Scientist: This site mixes exposed aromatic rings with charged side chains and open backbone, so a binder has to cover greasy surface without leaving polar groups unpaired. The target is a HypC/HybG/HupF family hydrogenase formation chaperone from an unclassified Cellulomonas, and the binder is an antibody Fv.

Target sequence: MCLGEVGRVVELRRGGWARVHTADRTVAVSLVTLDAPVEVGDWVVMHAGFALDRLSVAEAQDALALRAGLSPAATAAPRTPLEGSA

Starting Fv: VH: QVQLKQSGPGLVQPSQSLSITCTVSGFSLTDFPIHWVRQSPGKGLEWLGVIFVRGKKIYNTPFTSRLSINKDNSKSQVFFKMNSLQSNDTAIYYCARIAANEPFALAYWGQGTLVTVSA VL: DILLTQSPVILSVSPGERVSFSCRASQSIDDKLHWYQQRTNGSPRLLIKYATTRADGIPSRFSGSGSGTDFTLSINSVESEDIADYYCQQGLDPPLTFGAGTKLELK

Computed backbone of the complex, before any changes:
């Protein structure tokens, strides 16, 4: 079982679709597999074009850190100011 | 090589149950959902439901009371069961898998199982 | 449920002609429209995914266009092996739905 790819929702579309920004691209993902609603800015784990889980910011940071051996210098996704802006 | 092979009975008496097994190879059921579609002269192609990789299921509304889709990942098998068959359930039943990373585009199909519901 | 209306019901053509198949959705489905070919006694075969992208192994004479509600499949030079039924399918939202099909036959 793959860990899946982590990305951040940048747009919600009709039919339960979202555009999700990963480290190197933006992809269309179906959210139909999730039991709870998703908002722009949320983090998801994806596989085969479907969202598998919604992640908290802390969970997204952990997931990206695990993957950092693959691209450690390129990832800044958990450091986005959206959560810390107040 | 991706393959979906179907087995199960072809002749069913009214009010009995239909069981079809879809055995997959060339991919894992932990990586791809499996869809079920039937085809009849009266209604054409009709989507019946899907089982997703972690076991969530969606059934087409008319079938929710009598359709059950289950799977065994270790055996690479998906089990389709439909109860209370009537003559208008006569159709070819297919299992199908999506194109890689492209939800709901059904790229690989089983050979089909002709199910005839007789009197 | 999203209704797909295919037209015409039958297309009769000679080899080498260009043909077009129409599919209309009852509401916008963005680009989530897929096309299938089905030969006699065969399983459906995915031709075009997401309105415009040929599936693997599909000859370049097949092309798709459209978005929203109006979609077209085209064969720019029909070959005898193209004689089949053609179906559109929406993949926006379950339940997935199919058009009733267009039969392609030789004159």
């Amino acid at each position: 079982m793959c860990l899946g790819e982590v990305g951040r929702v940048v747009e919600l579309r009709r039919g339960g679709w979202a555009r999700v920004h990963t480290a190197d691209r933006t992809v269309a993902v179906s959210l139909v597999t999730l039991d709870a609603p998703v908002e722009v800015g949320d983090w998801v784990v994806m596989h085969a074009g479907f969202a598998l889980d919604r992640l908290s910011v802390a969970e997204a940071q952990d997931a990206l850190a695990l993957r950092a051996g693959l691209s450690p210098a390129a990832t800044a996704a958990p450091r986005t100011p959206l959560e810390g802006s107040a | 090589q991706v393959q979906l092979k179907q087995s199960g009975p072809g002749l069913v008496q009214p009010s009995q149950s239909l069981s079809i097994t879809c055995t997959v190879s060339g991919f894992s059921l932990t990586d791809f959902p499996i869809h079920w579609v039937r085809q009849s002269p009266g209604k054409g192609l009709e989507w019946l439901g899907v089982i997703f990789v972690r076991g969530k299921k969606i059934y087409n509304t008319p079938f929710t009371s009598r359709l059950s889709i289950n799977k065994d990942n270790s055996k690479s098998q998906v089990f389709f069961k439909m109860n209370s068959l009537q003559s208008n359930d006569t159709a070819i039943y297919y299992c199908a898998r999506i194109a890689a990373n492209e939800p709901f585009a059904l790229a690989y199909w089983g050979q089909g199982t002709l199910v005839t519901v007789s009197a | 449920d999203i209704l797909l209306t295919q037209s015409p019901v039958i297309l009769s053509v000679s080899p080498g002609e260009r043909v077009s198949f129409s599919c209309r959705a009852s509401q916008s489905i963005d680009d989530k429209l897929h096309w299938y070919q089905q030969r006699t006694n065969g399983s459906p075969r995915l031709l075009i995914k997401y309105a415009t992208t040929r599936a693997d192994g599909i000859p370049s004479r097949f092309s798709g266009s459209g978005s929203g509600t109006d979609f077209t499949l085209s064969i720019n030079s029909v070959e005898s092996e193209d004689i089949a039924d053609y179906y559109c399918q929406q993949g926006l939202d379950p339940p997935l739905t199919f058009g009733a099909g267009t039969k392609l036959e030789l004159k």

HC and LC mark the heavy and light chains, each numbered sequentially. What kind of evidence do we have?

Colleague: Every structure and every effect on binding here is computed by a model, with no laboratory measurement behind it. Each design is made from the best so far, the incumbent, and compared with it.

Scientist: LC Tyr50, in CDR-L2, grazes target Trp17. What does p.Tyr50Met do?

Colleague: The swap is predicted to be tolerated, and the incumbent stays. Methionine makes no lasting target contact, so the ring's light touch probably contributes little.

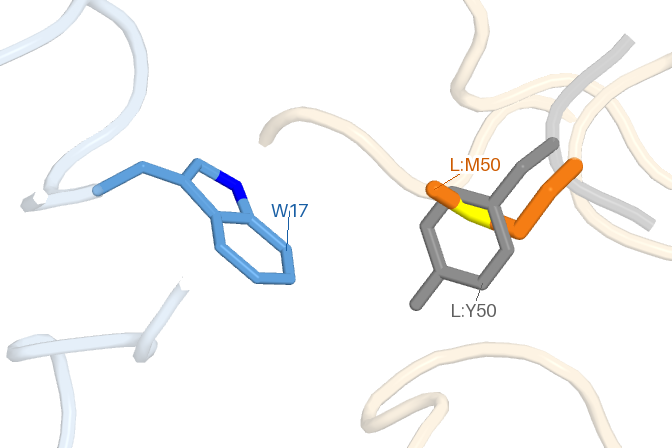
LC p.Tyr50Met beside target Trp17, with the old side chain gray, the new one orange and the target blue. In every panel, a dashed line is a polar contact in that particular model; the discussion ignores those that don't recur across predictions.

Scientist: LC Gly91, in CDR-L3, also brushes target Trp17. How about p.Gly91Ser?

Colleague: The modelled interface is about as good as before, so we keep the incumbent. Serine brushes the same ring, while HC Phe52 loses contact with target Val32. A small side chain seems to fit without adding anything.

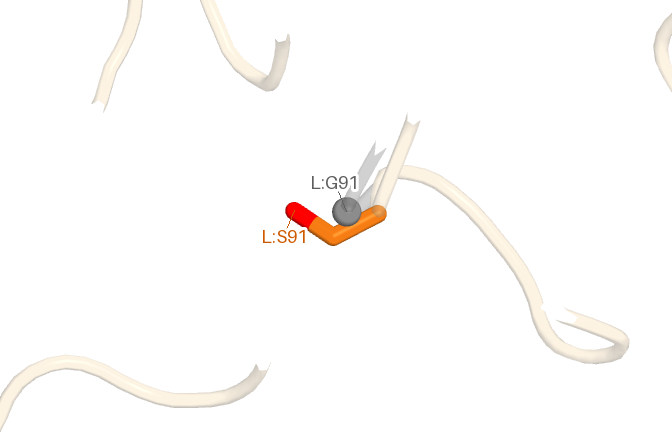
Close-up of LC p.Gly91Ser, with no target residue near enough to be drawn.

Scientist: In CDR-H1, HC Phe32 rests on target Ala48. What happens with p.Phe32Ser?

Colleague: It is predicted to be tolerated, without displacing the incumbent. Serine has no stable target contact, and HC Asp31 loses its backbone hydrogen bond to target His47, though LC Asp30 now packs against target Arg14. The ring appears dispensable.

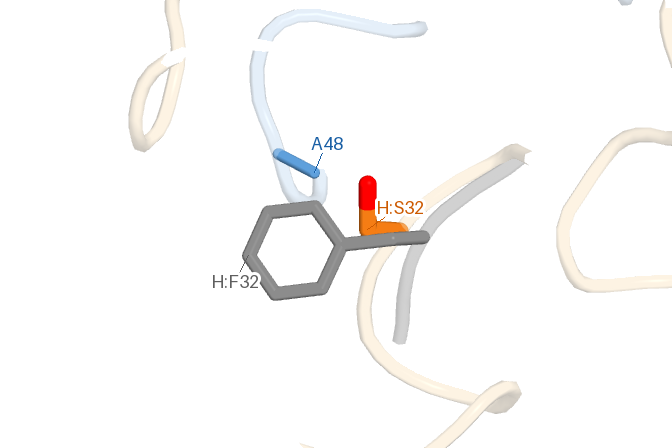
HC p.Phe32Ser beside target Ala48.

Scientist: LC Leu92, in CDR-L3, lies against target Arg14 and Gly15, and its backbone hydrogen-bonds to target Trp17. What about p.Leu92Pro?

Colleague: That is predicted to be severely damaging, and the model finds no reliable way to place the antibody. Proline restricts the backbone and lacks an amide hydrogen, so it may disturb both the hydrogen bond and the packing.

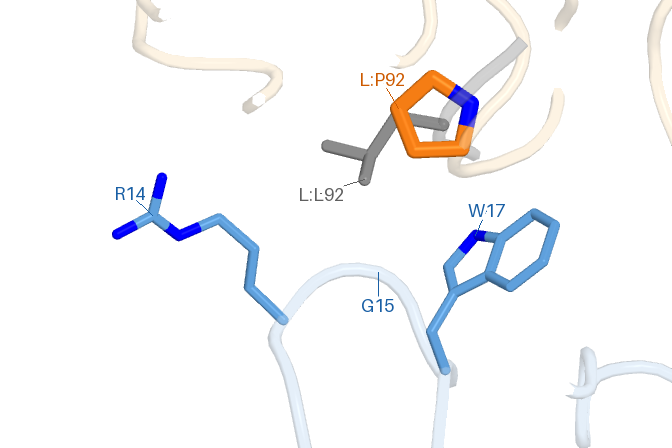
LC p.Leu92Pro laid onto the incumbent's pose, with target Arg14, Gly15 and Trp17.

Scientist: And LC p.Leu92Gln, at the same spot against target Arg14, Gly15 and Trp17?

Colleague: The modelled interface deteriorates sharply, again leaving no trustworthy pose. Glutamine has an ordinary backbone, so leucine's branched, nonpolar side chain probably matters in itself. Leucine stays.

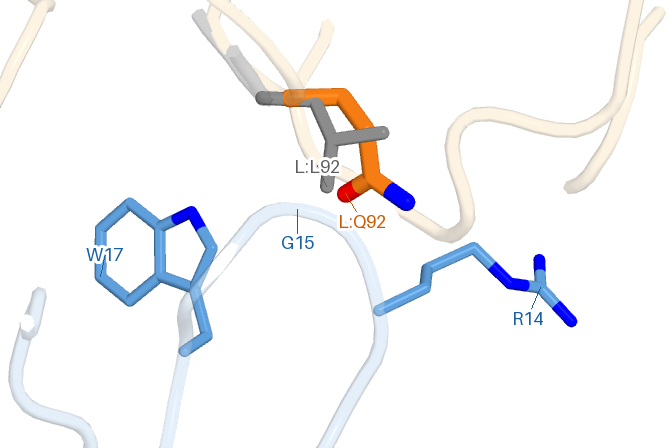
LC p.Leu92Gln laid onto the incumbent's pose, with target Arg14, Gly15 and Trp17.

Scientist: HC Asn101, in CDR-H3, sits against target Ala48. How does p.Asn101Asp fare?

Colleague: It is predicted to be advantageous, and this design becomes the incumbent. Aspartate keeps the packing and adds a hydrogen bond to the backbone of target Ala48. A carboxylate is a strong acceptor for a backbone amide, which plausibly explains the gain from a side chain of nearly the same shape.

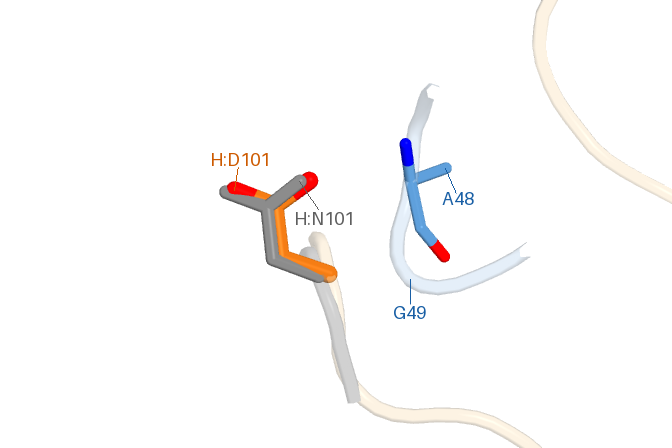
HC p.Asn101Asp with target Ala48 and Gly49.

Scientist: Now HC p.Phe32Met, p.Arg54Lys and p.Pro103Phe together. Phe32 touches target Ala48. Arg54, in CDR-H2, packs against target Leu52, hydrogen-bonds to its backbone and forms a salt bridge with target Asp53. Pro103, in CDR-H3, nestles among target Trp17, Ser30, Gly49 and Phe50.

Colleague: The combination is predicted to be highly damaging and is dropped. No dependable pose emerges. Phenylalanine may crowd proline's niche, and lysine may not reproduce arginine's bonding, but the swaps cannot be judged separately.

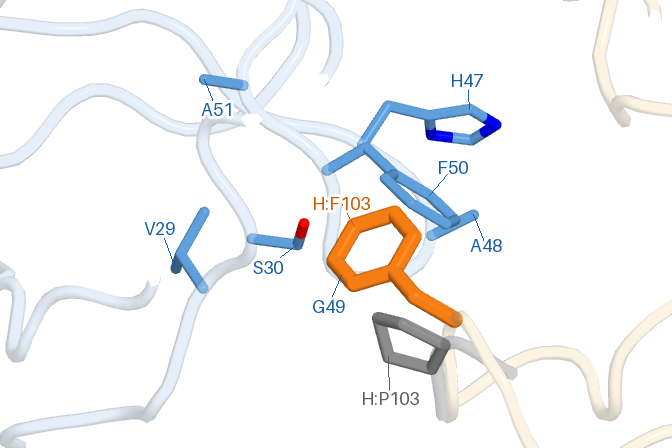
HC p.Pro103Phe laid onto the incumbent's pose, with target Val29, Ser30 and His47 through Ala51.

Scientist: HC Ile98, in CDR-H3, leans on target Phe50. What does p.Ile98Met give?

Colleague: A swap predicted to be tolerated, so isoleucine stays in the incumbent. Methionine reaches target Ala48 as well as Phe50. Either nonpolar chain seems to serve, and the extra reach brings no clear benefit.

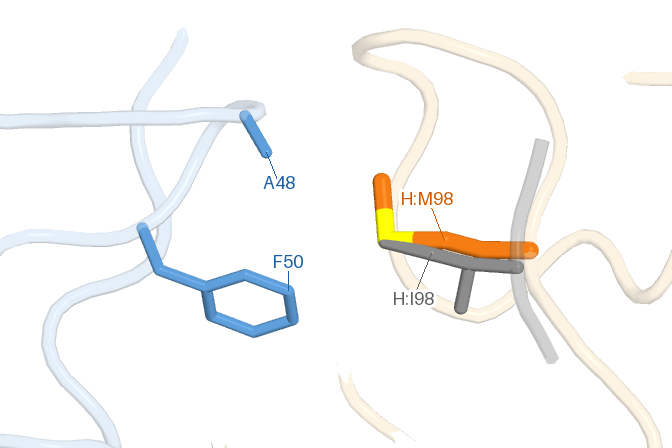
HC p.Ile98Met with target Ala48 and Phe50.

Scientist: HC Ile58, in CDR-H2, has no regular contact with the target. What follows from p.Ile58Leu?

Colleague: The modelled interface deteriorates, and the swap is discarded. Leucine just reaches target Val32, while LC Leu92 comes away from target Arg14 and Gly15. The altered branching may shift how the antibody sits, though that link is uncertain.

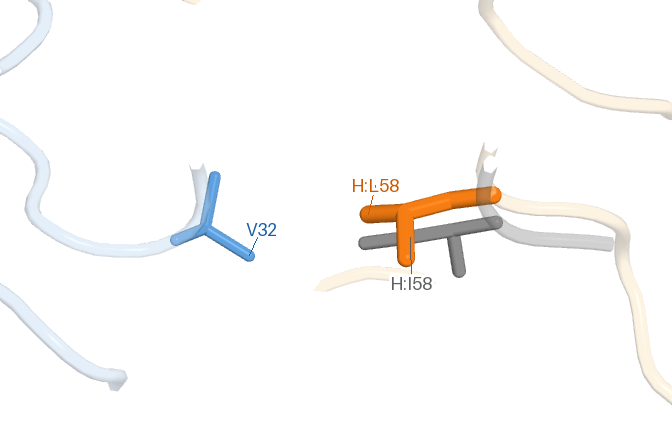
HC p.Ile58Leu beside target Val32.

Scientist: Take HC p.Ile98Met and p.Ala99Lys with LC p.Asp93Tyr. HC Ile98 contacts target Phe50, its neighbour Ala99 has no steady partner, and LC Asp93, in CDR-L3, lies on target Gly15.

Colleague: The modelled interface improves, and all three swaps enter the incumbent. HC Met98 covers target Ala48 and Phe50, HC Lys99 remains unengaged, and LC Tyr93 lies on target Gly15. HC Asp101 gains hydrogen bonds to the backbone of target Ala48 and Gly49, and LC Ser28 packs against target Arg14. Meanwhile HC Pro103 leaves target Ser30, and HC Phe104 leaves target Trp17. CDR-H3 may be settling into a better fit, but no single swap earns the credit, and methionine alone is neutral.

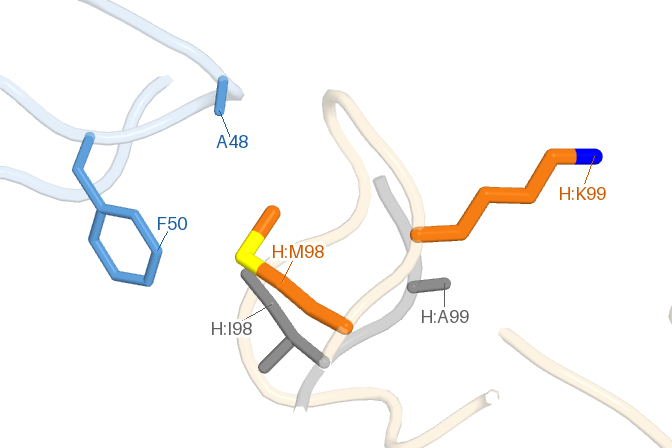
HC p.Ile98Met and p.Ala99Lys with target Ala48 and Phe50.

Scientist: What about HC p.Thr30Ala with LC p.Leu92Glu and p.Tyr93Asp? HC Thr30, in CDR-H1, skims target His47. LC Leu92 holds target Arg14, Gly15 and Trp17, and LC Tyr93 covers target Gly15.

Colleague: Together they are predicted to be very damaging, so the incumbent stands. HC Ala30 grazes target Met1, and LC Asp93 still touches target Gly15. LC Glu92 keeps the backbone bond and forms a salt bridge with target Arg14, but leucine's packing is gone, as is the HC Asp31 side-chain bond to target His47. The salt bridge does not rescue the design. Lost packing would fit the other position 92 results, though this design cannot isolate it.

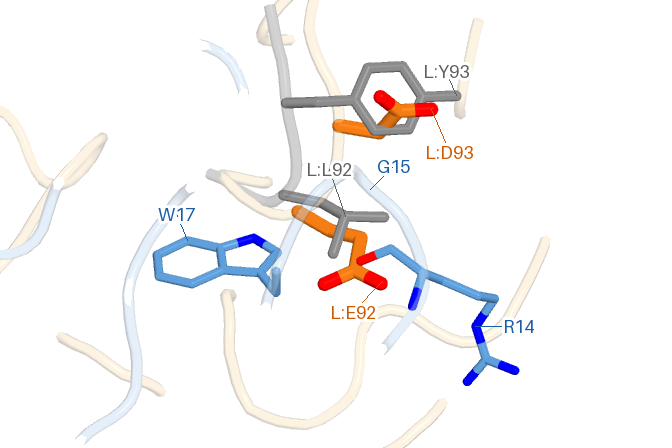
LC p.Leu92Glu and p.Tyr93Asp with target Arg14, Gly15 and Trp17.

Scientist: Consider HC p.Phe52Tyr, p.Arg54Asn and p.Pro103Ala. In this incumbent Phe52, in CDR-H2, meets target Thr33 and Phe50, Arg54 meets target Met1 and Leu52, and Pro103 meets target Trp17, Gly49 and Phe50.

Colleague: The modelled interface deteriorates badly, with no credible pose, and none of the swaps is kept. Tyrosine adds a hydroxyl near nonpolar surface, asparagine loses reach and charge, and alanine loses bulk and rigidity. Any of these could be responsible.

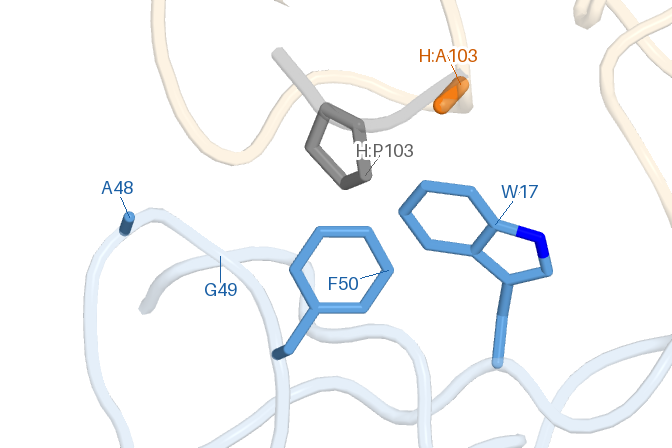
HC p.Pro103Ala laid onto the incumbent's pose, with target Trp17, Ala48, Gly49 and Phe50.

Scientist: Back at LC Tyr50, on the fringe of target Trp17, how does p.Tyr50Phe compare?

Colleague: The prediction is that it is tolerated, and the incumbent is unchanged. Phenylalanine makes the same glancing contact, and HC Pro103 regains target Ser30. As the methionine swap also suggests, the hydroxyl seems unnecessary.

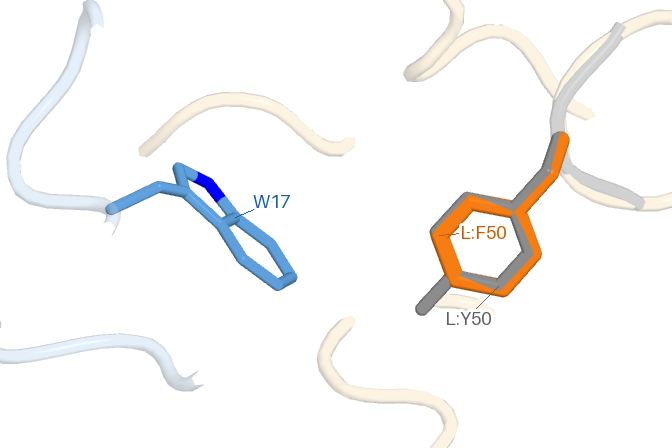
LC p.Tyr50Phe beside target Trp17.

Scientist: LC Lys32, in CDR-L1, packs against target Trp17. What does p.Lys32Ile do?

Colleague: It is predicted to be strongly damaging, so lysine stays. Isoleucine still touches the ring, but LC Ser28 and Leu92 lose their packing on target Arg14, and HC Asp101 loses its backbone-to-backbone bond with target Ala48. Lysine's long, flexible chain and positive charge may suit the indole in a way that a stubby, branched chain cannot.

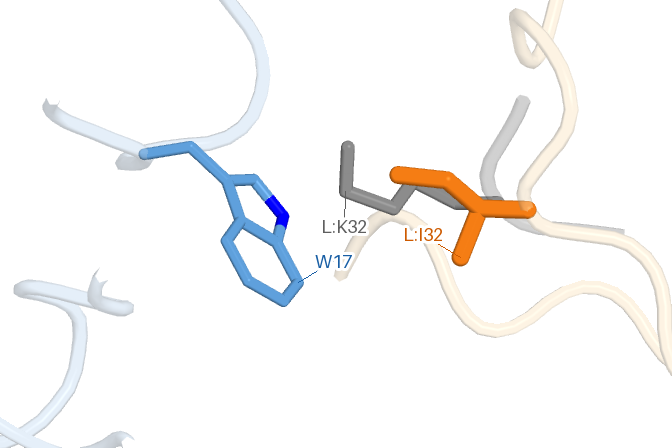
LC p.Lys32Ile against target Trp17.

Scientist: LC Leu92 still contacts target Arg14, Gly15 and Trp17. How does p.Leu92Pro behave in the present incumbent?

Colleague: Once more the modelled interface deteriorates steeply, no convincing pose is found, and the swap is rejected. The gains elsewhere apparently cannot replace leucine's packing and backbone bond.

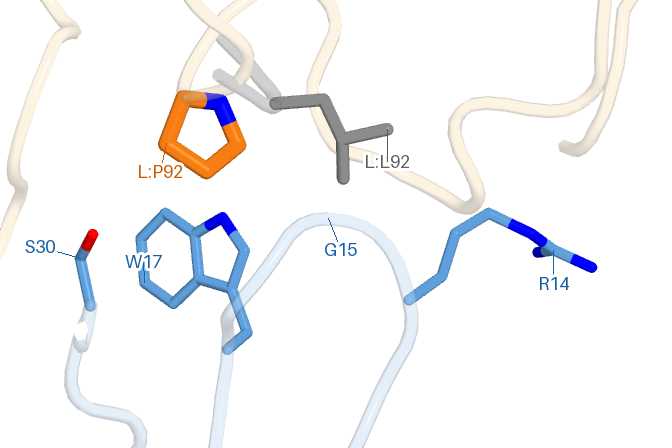
LC p.Leu92Pro laid onto the incumbent's pose, with target Arg14, Gly15, Trp17 and Ser30.

Scientist: HC Val53, in CDR-H2, only just reaches target Leu52. What about p.Val53Phe?

Colleague: This swap is predicted to be advantageous and joins the incumbent. The ring spreads across target His47, Phe50 and Leu52, and HC Phe52 regains target Val32. HC Asp31 gives up its side-chain bond to target His47, and HC Pro33 leaves target Phe50. Covering a largely nonpolar patch beyond valine's reach probably outweighs those losses.

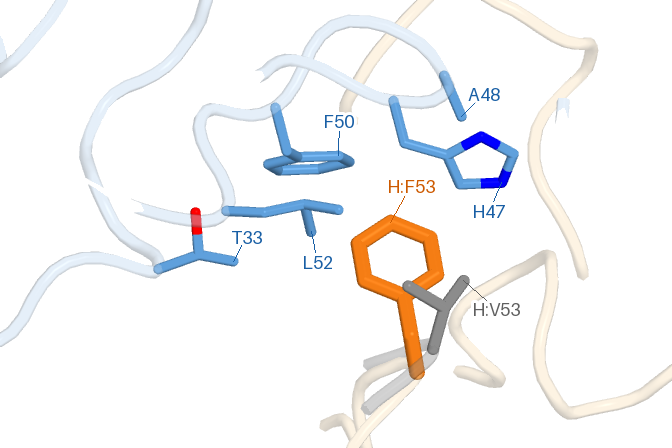
HC p.Val53Phe with target Thr33, His47, Ala48, Phe50 and Leu52.

Scientist: HC Met98 rests on target Ala48 and Phe50. And with p.Met98Asp?

Colleague: The modelled interface deteriorates, so methionine remains. Aspartate scarcely reaches target Phe50, and HC Asp101 loses its packing on target Ala48 and hydrogen bonds to target Ala48 and Gly49, although HC Asp31 and Pro33 recover their contacts. Since isoleucine and methionine both serve, a short, charged side chain probably suits this nonpolar spot poorly.

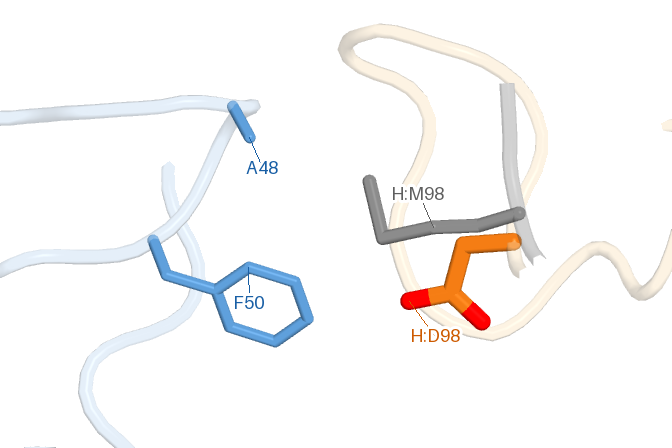
HC p.Met98Asp with target Ala48 and Phe50.

Scientist: Which design comes out best overall?

Colleague: The one carrying HC p.Val53Phe, p.Ile98Met, p.Ala99Lys and p.Asn101Asp, plus LC p.Asp93Tyr. It is predicted to be far better than the start, and the model is confident in its interface.

Final Fv: VH: QVQLKQSGPGLVQPSQSLSITCTVSGFSLTDFPIHWVRQSPGKGLEWLGVIFFRGKKIYNTPFTSRLSINKDNSKSQVFFKMNSLQSNDTAIYYCARMKADEPFALAYWGQGTLVTVSA VL: DILLTQSPVILSVSPGERVSFSCRASQSIDDKLHWYQQRTNGSPRLLIKYATTRADGIPSRFSGSGSGTDFTLSINSVESEDIADYYCQQGLYPPLTFGAGTKLELK

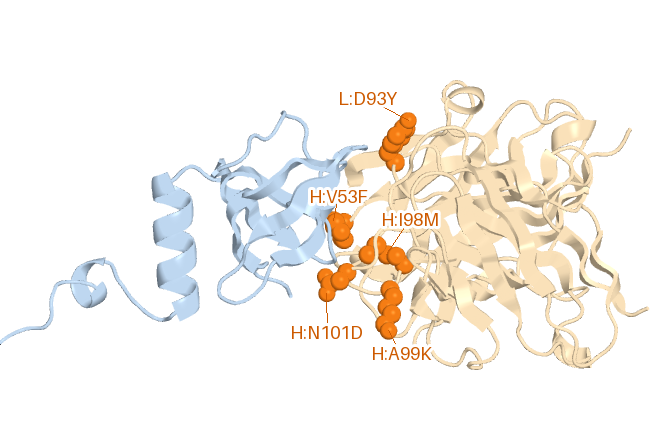
The final complex, with the target pale blue, the binder pale orange and side chains that differ from the start as orange spheres.

Scientist: So what does this target want from a binder?

Colleague: The predictions favor nonpolar cover around target Phe50, supplied by HC Phe52, Phe53, Pro103, Phe104 and methionine or isoleucine at HC 98. Beside that, they favor aspartate at HC 101 to engage the backbone of target Ala48 and Gly49. The light chain does best with Leu92 against target Arg14 and Gly15, its backbone bonded to target Trp17, and with Lys32 against that ring. Salt bridges line the rim, though none is tested alone: HC Arg54 with target Asp53, HC Lys56 with target Asp35, and LC Asp30 with target Arg13 and Arg14.

HC 32 and LC 50 and 91 seem to allow some variation. The predictions argue against proline or polar side chains at LC 92, isoleucine at LC 32, leucine at HC 58, aspartate at HC 98, and replacing HC Arg54 and Pro103 together.